The target was a SnoaL-like domain-containing protein from leotiomyceta.

Target sequence: MPIDDFIEVSKTGRRNGDHIMHRENGTLVELNPATGRAVGKMKATITQRFSFEGVECDVECDCRFIMWCAKGPSGWKVHFKRLFYEKDKIVPVDGKNVPEFSADELKPYPYGYRYLGAAQARLGHKIKLDLPTMADDDKFRGMYEAMERWLGGEDIRETLGIPV

Starting minibinder: GLTPEDLEGSASSEPRPNGRTVSVLFFKEEETEDGTEYYAAMVTYTFEDPDEEFTEEMFQEMAERAVEKIDNGEVELRVRN

A model of the two together, with the target as the first chain:
């Protein structure tokens, strides 16, 4: 799919409150004016605080946001995007203690968001289990190749493993 | 100077374990006597509710943040050729 998701901008404001839960670790944009192609890359750490039975922790999940964009007749449009969950960890707030998570609680979730998934599930949230992670080595390696080919003006659907 | 209204981009979303993120890659091209100058920034908002509506106000806030990131040198932009 050359365009995975477009979000139509709503004219009515319905959202208030906190909508940023991450630290940005760096942003790089590569642009090729000759082809009208661009790739945006952002390394970030998703952060969320939890408290279970009086024990506070932070879960920190390293991830990468990648967008492939092209300039068309109506302006710049996103054509492909990927978010990869790389790894996470649970960190004590008091410098010593974290909530106890058993192996059974952690095991359902992929390595890339294991603690984030388990902690949110304990709050009662339904957790998506098929999100992209760095463990999908073929897809991750193809991502780098896709960046270079895209910037050169090529179609990258095969490189990204997208059926034609 | 550069204003939020100078930037163009389109939004896309990616799921989180129990929500979604919305990202916009903003662009501006400016013709000068020495050639075209380029500006770009990527801004991401995170929603804990996957059904939360993405509004024009949020998009405008993201454009304002994009200008701020560009002005502060928080984005590395590499222009080929």
């Amino acid at each position: 799919m050359p365009i995975d998701d477009f979000i139509e901008v709503s004219k009515t404001g319905r959202r208030n409150g906190d909508h940023i839960m991450h630290r940005e670790n760096g942003t790089l944009v590569e642009l090729n004016p000759a082809t009208g192609r661009a790739v945006g890359k952002m390394k970030a750490t998703i952060t969320q605080r939890f408290s279970f039975e009086g024990v506070e922790c932070d879960v920190e999940c390293d991830c990468r946001f990648i967008m492939w964009c092209a300039k068309g007749p109506s302006g710049w449009k996103v054509h492909f995007k990927r978010l990869f969950y790389e790894k996470d960890k649970i960190v004590p707030v008091d410098g010593k203690n974290v909530p106890e998570f058993s192996a059974d609680e952690l095991k359902p979730y992929p390595y890339g968001y294991r603690y984030l998934g388990a902690a949110q599930a304990r709050l009662g949230h339904k957790i998506k289990l098929d999100l992209p992670t760095m463990a999908d080595d073929d897809k991750f390696r193809g991502m780098y190749e896709a960046m270079e080919r895209w910037l050169g003006g090529e179609d990258i659907r095969e490189t990204l493993g997208i059926p034609v | 100077g550069l204003t939020p209204e100078d930037l163009e981009g389109s939004a896309s979303s990616e799921p989180r374990p129990n929500g979604r993120t919305v990202s916009v890659l903003f662009f501006k091209e400016e013709e000068t006597e020495d050639g075209t100058e380029y500006y770009a920034a990527m801004v991401t908002y995170t929603f804990e509710d996957p059904d939360e509506e993405f509004t024009e106000e949020m998009f405008q806030e993201m454009a304002e943040r994009a200008v701020e990131k560009i002005d502060n040198g928080e984005v590395e932009l590499r222009v080929r050729n």

Every structure and change in binding described here is a computational prediction rather than an experimental observation.

## Trial 1

We begin with the binder mutations Ser10Ile + Ser12Phe, which came out far behind the starting design in the prediction. In the binder's first strand, Ile10 lost serine's hydrogen bond to the target's Val78 backbone, while Phe12 traded the target's Val78 for Met67. This strand may have had little room for bulk. The starting design remained the reference.

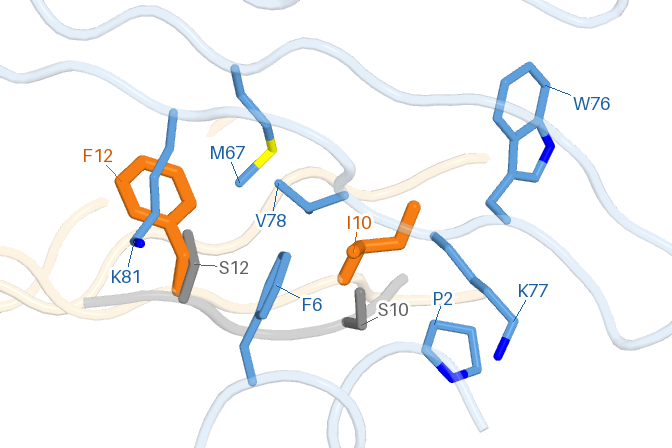
Ser10Ile + Ser12Phe near target Met67, Trp76, Val78 and Lys81, with old side chains gray, new ones orange and target residues blue. These views use one predicted model apiece and draw its polar contacts as dashes; the description keeps to bonds found in a majority of the models.

## Trial 2

Arg78Glu, in the binder's fourth strand, left computed binding about level and was not kept. Glutamate brought a like charge near the target's Glu30, but the backbone hydrogen bonds to target Val29 and Leu31 survived. Those probably mattered more than the charge.

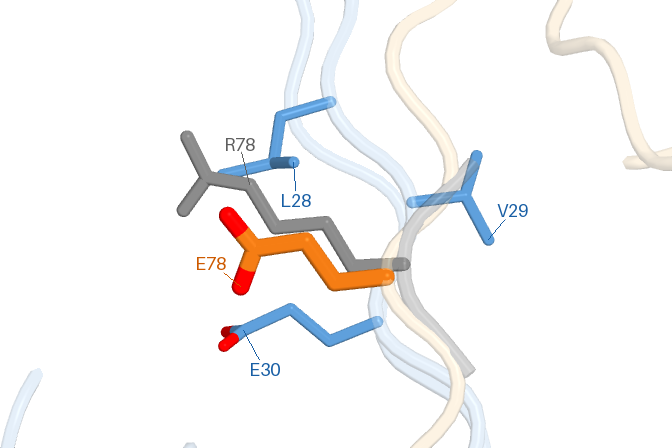
Arg78Glu beside target Leu28, Val29 and Glu30.

## Trial 3

With Glu8Asp + Glu76Asp, the modelled interaction was essentially unchanged, and so the reference stayed. Binder Asp8 added a hydrogen bond to the target's Trp76 backbone. Binder Asp76 preserved the backbone pairing with target Thr27 and Val29, which needs no long side chain.

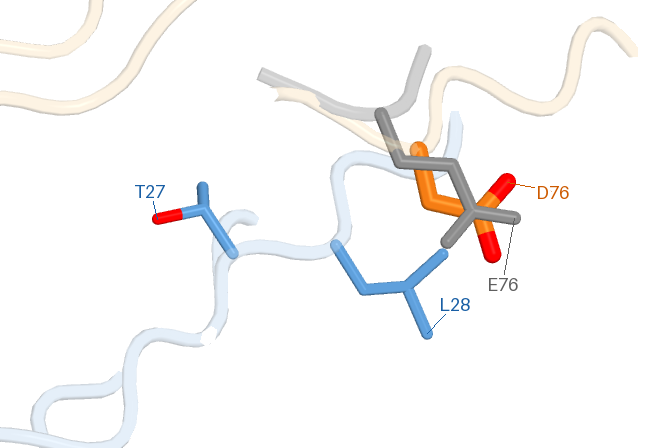
Glu76Asp beside target Thr27 and Leu28.

## Trial 4

Thr44Met + Glu52Tyr also tied in the prediction and was set aside. In the binder's third strand, Met44 still met target His22 and Met42 but lost Phe65. The binder's loop residue 52, formerly just grazing target Asn16, now lay against Thr12 and Gly13. Gains and losses may have cancelled.

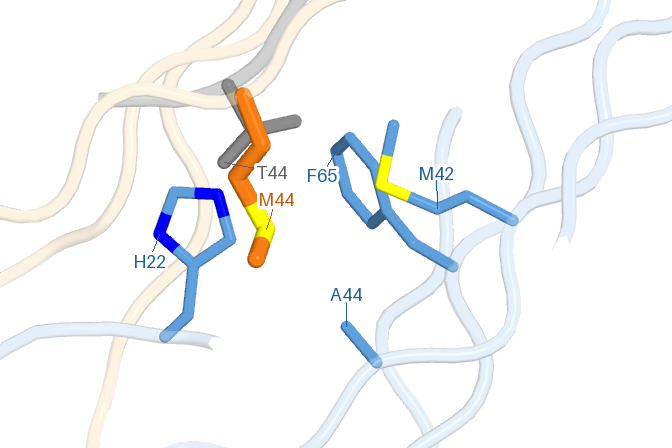
Thr44Met among target His22, Met42 and Phe65.

## Trial 5

Next came Gly9Pro. Computed binding went up, and this became the reference. Like the glycine, proline only brushed the target's Trp76, so its own contacts explained little. However, the pose shifted, and binder Ala11 gained backbone hydrogen bonds to target Trp76 and Val78. Proline restricts a backbone that glycine leaves flexible, which may have helped position the strand.

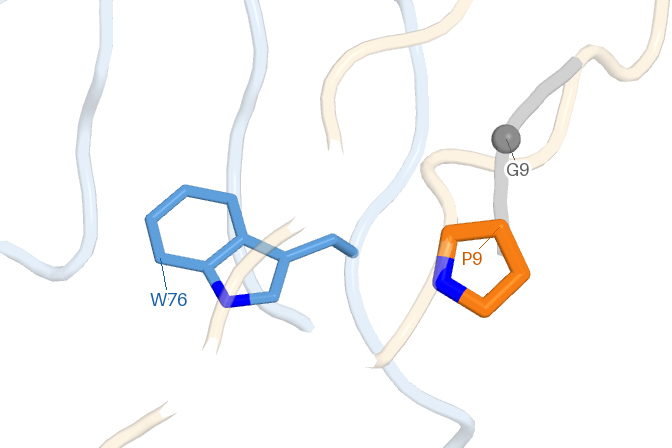
Gly9Pro next to target Trp76.

## Trial 6

Phe27Trp + Val75Asn + Glu76Leu + Asn81Trp was inferior by the score and was dropped. Binder Trp27 added target Val29 and Cys69 to the phenylalanine's partners, and binder Trp81 reached target Pro33. But the pose moved, and binder Ala11 lost its backbone bond to target Val78. Notice that extra contacts did not ensure a better prediction.

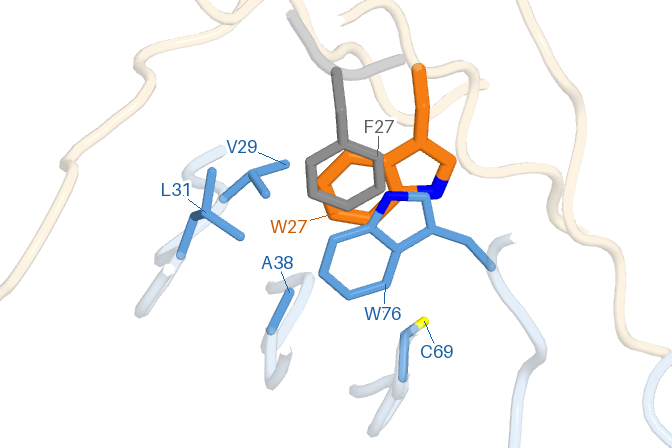
Phe27Trp among target Val29, Ala38, Cys69 and Trp76.

## Trial 7

With Ser10Ala + Arg16Thr, the modelled interface improved, giving a new reference. Binder Ser10 had been only loosely engaged, whereas alanine rested against target Trp76 and Lys77. In the binder's loop, Arg16 had no lasting partner, while Thr16 made a backbone hydrogen bond to target Lys128. The pose shifted again, and binder Ala11 exchanged its backbone bonds for contact with target Phe6. Either mutation could have been responsible.

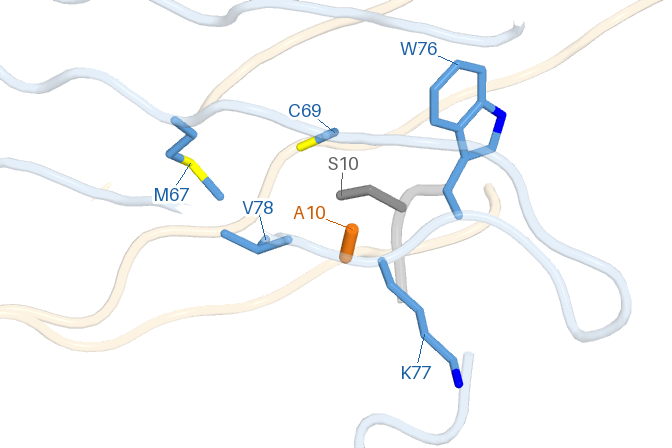
Ser10Ala near target Trp76, Lys77 and Val78.

## Trial 8

The modelled interaction got weaker with Glu8Ser + Ser13Asp + Val24Leu + Arg80Ile, and the reference held. Binder Ile80 kept arginine's backbone bond but could not form its salt bridges to target Glu30 and Glu148. Binder Ser8 lost the hold on target Gly75 and Trp76. Binder Asp13 gained a salt bridge to target Lys81, but binder Glu14 lost its own, so there was plausibly little compensation.

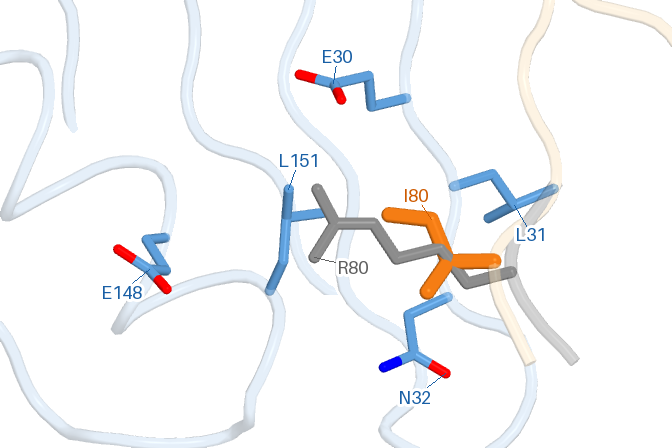
Arg80Ile near target Glu30, Asn32, Glu148 and Leu151.

## Trial 9

Ser12Ala + Asn18Ser + Met58Asp + Phe59Leu came out ahead in the prediction and became the reference. Binder Ala12 kept serine's contacts. Binder Ser18 gave up a hydrogen bond to target His125 but bonded to Gln120 through both backbone and side chain. In the binder's helix, Asp58 replaced a contact with target His19 by a salt bridge to Arg14, and Leu59 touched target Ile7 as well as Ile3. Charge pairing and nonpolar fit may both have helped, though no mutation was tested alone.

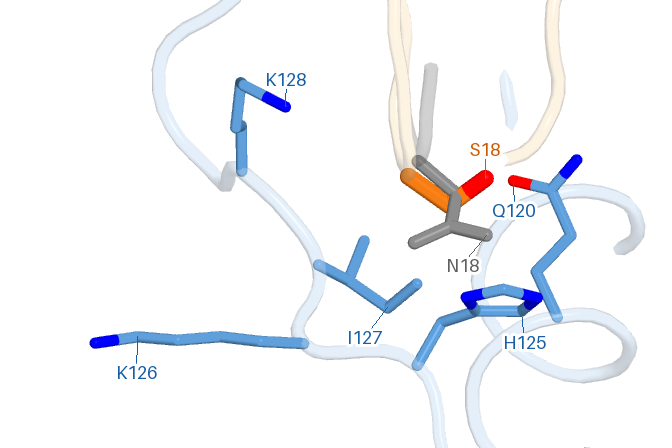
Asn18Ser beside target Gln120 and His125.

## Trial 10

Thr44Val + Thr46Phe made no real difference to computed binding and was not adopted. Both binder threonines lost their hydrogen bonds with target His22, while Phe46 settled against target His22, Ile46 and Phe65. Nonpolar contact apparently made up for the polar losses.

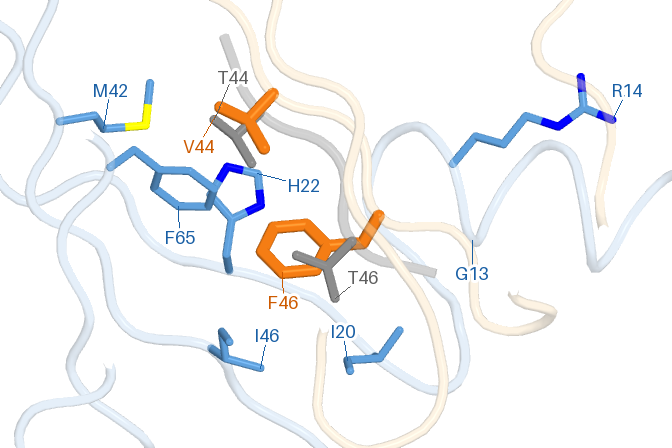
Thr44Val + Thr46Phe near target His22, Met42, Ile46 and Phe65.

## Trial 11

Thr21Ala, in the binder's second strand, was about even by the score, leaving the reference in place. Threonine had leaned on target Phe65, which alanine hardly reached. That contact seemed dispensable.

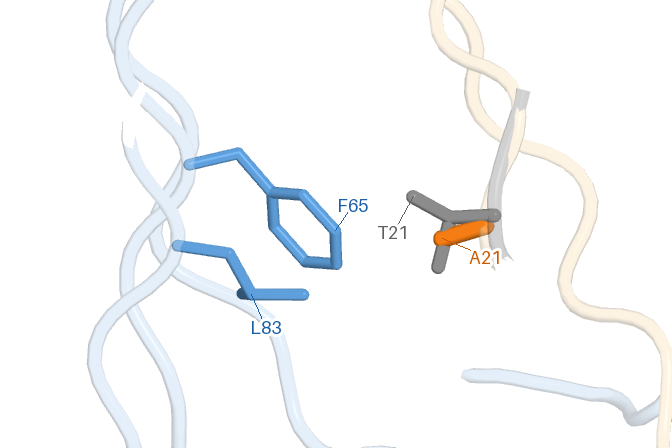
Thr21Ala near target Phe65 and Leu83.

## Trial 12

For Glu14Gln + Phe27Leu + Ala40Ile + Glu76Pro, computed binding went down, and the mutations were discarded. Binder Gln14 swapped the salt bridge with target Lys81 for hydrogen bonds to the Arg82 and Leu83 backbone. Binder Leu27 lost target Ala38 and Cys69. Binder Pro76, lacking an amide hydrogen, lost the backbone bond to target Thr27. Any of these could have contributed.

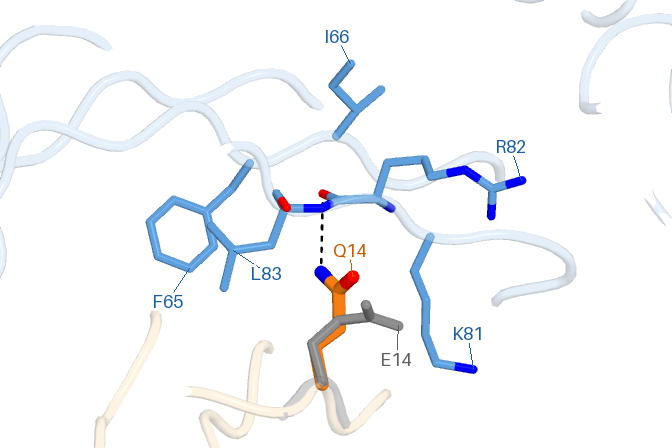
Glu14Gln beside target Lys81, Arg82 and Leu83.

## Trial 13

The modelled interface deteriorated with Ala10Ile + Ala12Ile + Pro17Asp + Phe27Leu, so the reference stood. Binder Pro17 had nestled among target Tyr85, Tyr113, Leu116 and Leu131, with a backbone bond to Lys128. In the shifted pose, aspartate kept none of this, as one might expect of a charge at a largely nonpolar site. Binder Ile12 also left target Val78 and Lys81, and Leu27 again retained only target Trp76.

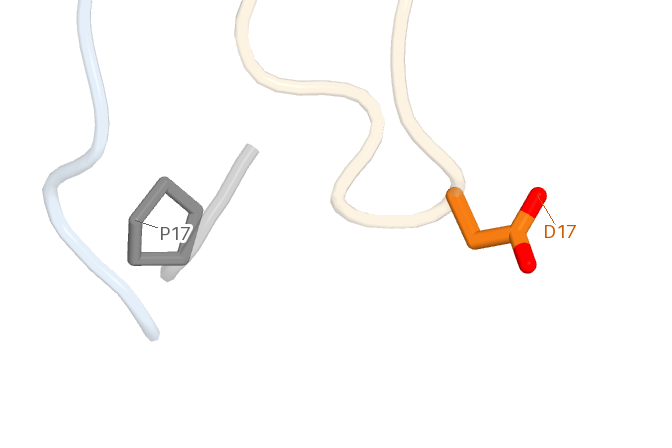
Pro17Asp, with the old binder laid onto the new pose and no target residue close enough to draw.

## Trial 14

Ala12Leu + Glu14Gln + Leu25Trp + Phe27Ala fell far behind in the prediction and was rejected. Binder Trp25 took over target Ala38, which Ala27 had vacated, but lost Met67. Binder Leu12 scarcely met target Val78, and Gln14 lost the salt bridge along with target Arg82 and Leu83. Bulk at binder position 12 had again accompanied a loss, although never on its own.

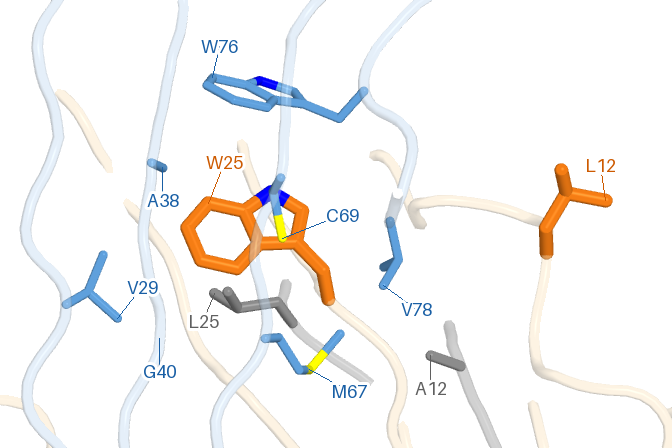
Leu25Trp + Ala12Leu near target Val29, Met67, Trp76 and Val78.

## Trial 15

With Glu52Pro + Phe54Asn + Leu59Ile + Val79Ala, the modelled interaction got much weaker, and the reference was retained. Binder positions 52, 54 and 59 all disengaged, losing respectively the salt bridge to target Arg14, the contacts with Phe6 and Glu8, and those with Ile3 and Ile7. Binder Ala79 lost target Pro33. The grip on the target's N-terminal region probably mattered.

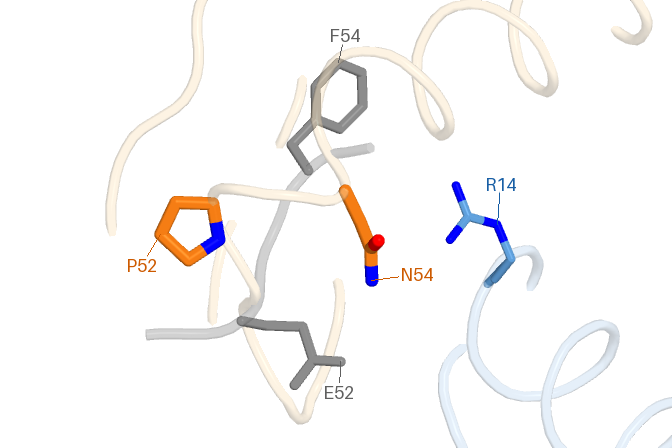
Phe54Asn + Glu52Pro near target Arg14, with the old binder laid onto the new pose.

## The resulting design

The best design came from trial 9 and carried Gly9Pro + Ser10Ala + Ser12Ala + Arg16Thr + Asn18Ser + Met58Asp + Phe59Leu. It came out far ahead of the start in the prediction, with a confidently modelled interface.

Final sequence: GLTPEDLEPAAASEPTPSGRTVSVLFFKEEETEDGTEYYAAMVTYTFEDPDEEFTEEDLQEMAERAVEKIDNGEVELRVRN

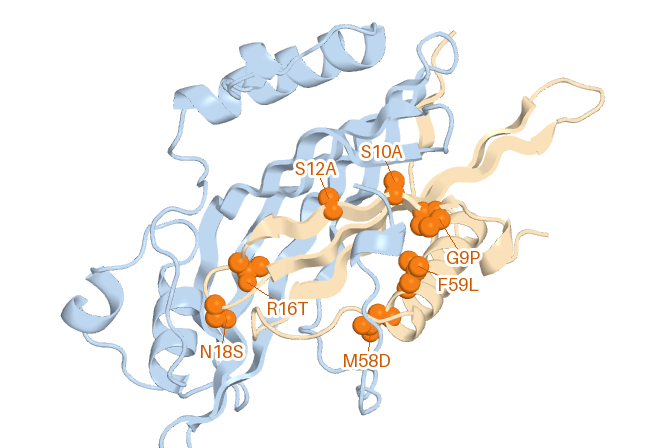
The final complex, with the target pale blue, the binder pale orange and side chains differing from the start as orange spheres.

So what did this target want? The predictions favored proline at binder position 9, the only gain traced to a single mutation, and small residues at 10 and 12, against target Trp76 to Lys81. They favored nonpolar side chains over nonpolar surfaces: binder Pro17 by target Tyr85 and Leu116, Leu25 and Phe27 around target Cys69, and Phe54 and Leu59 on target Ile3, Phe6 and Ile7.

Around these, the favored design paired binder Glu14 with target Lys81, Glu52 and Asp58 with target Arg14, and Arg80 with target Glu30 and Glu148. Binder Ser18 offered a small polar group to target Gln120. Binder positions 76 and 78 seemed to work mainly through their backbones, while 21, 44 and 46 tolerated the changes tried.

The predictions argued against bulk at binder positions 10 and 12, charge at 17, a smaller residue at 27, proline at 76, and removing the salt bridges or the nonpolar contacts at 54 and 59. Those warnings all came from combined mutations, so each remains an inference.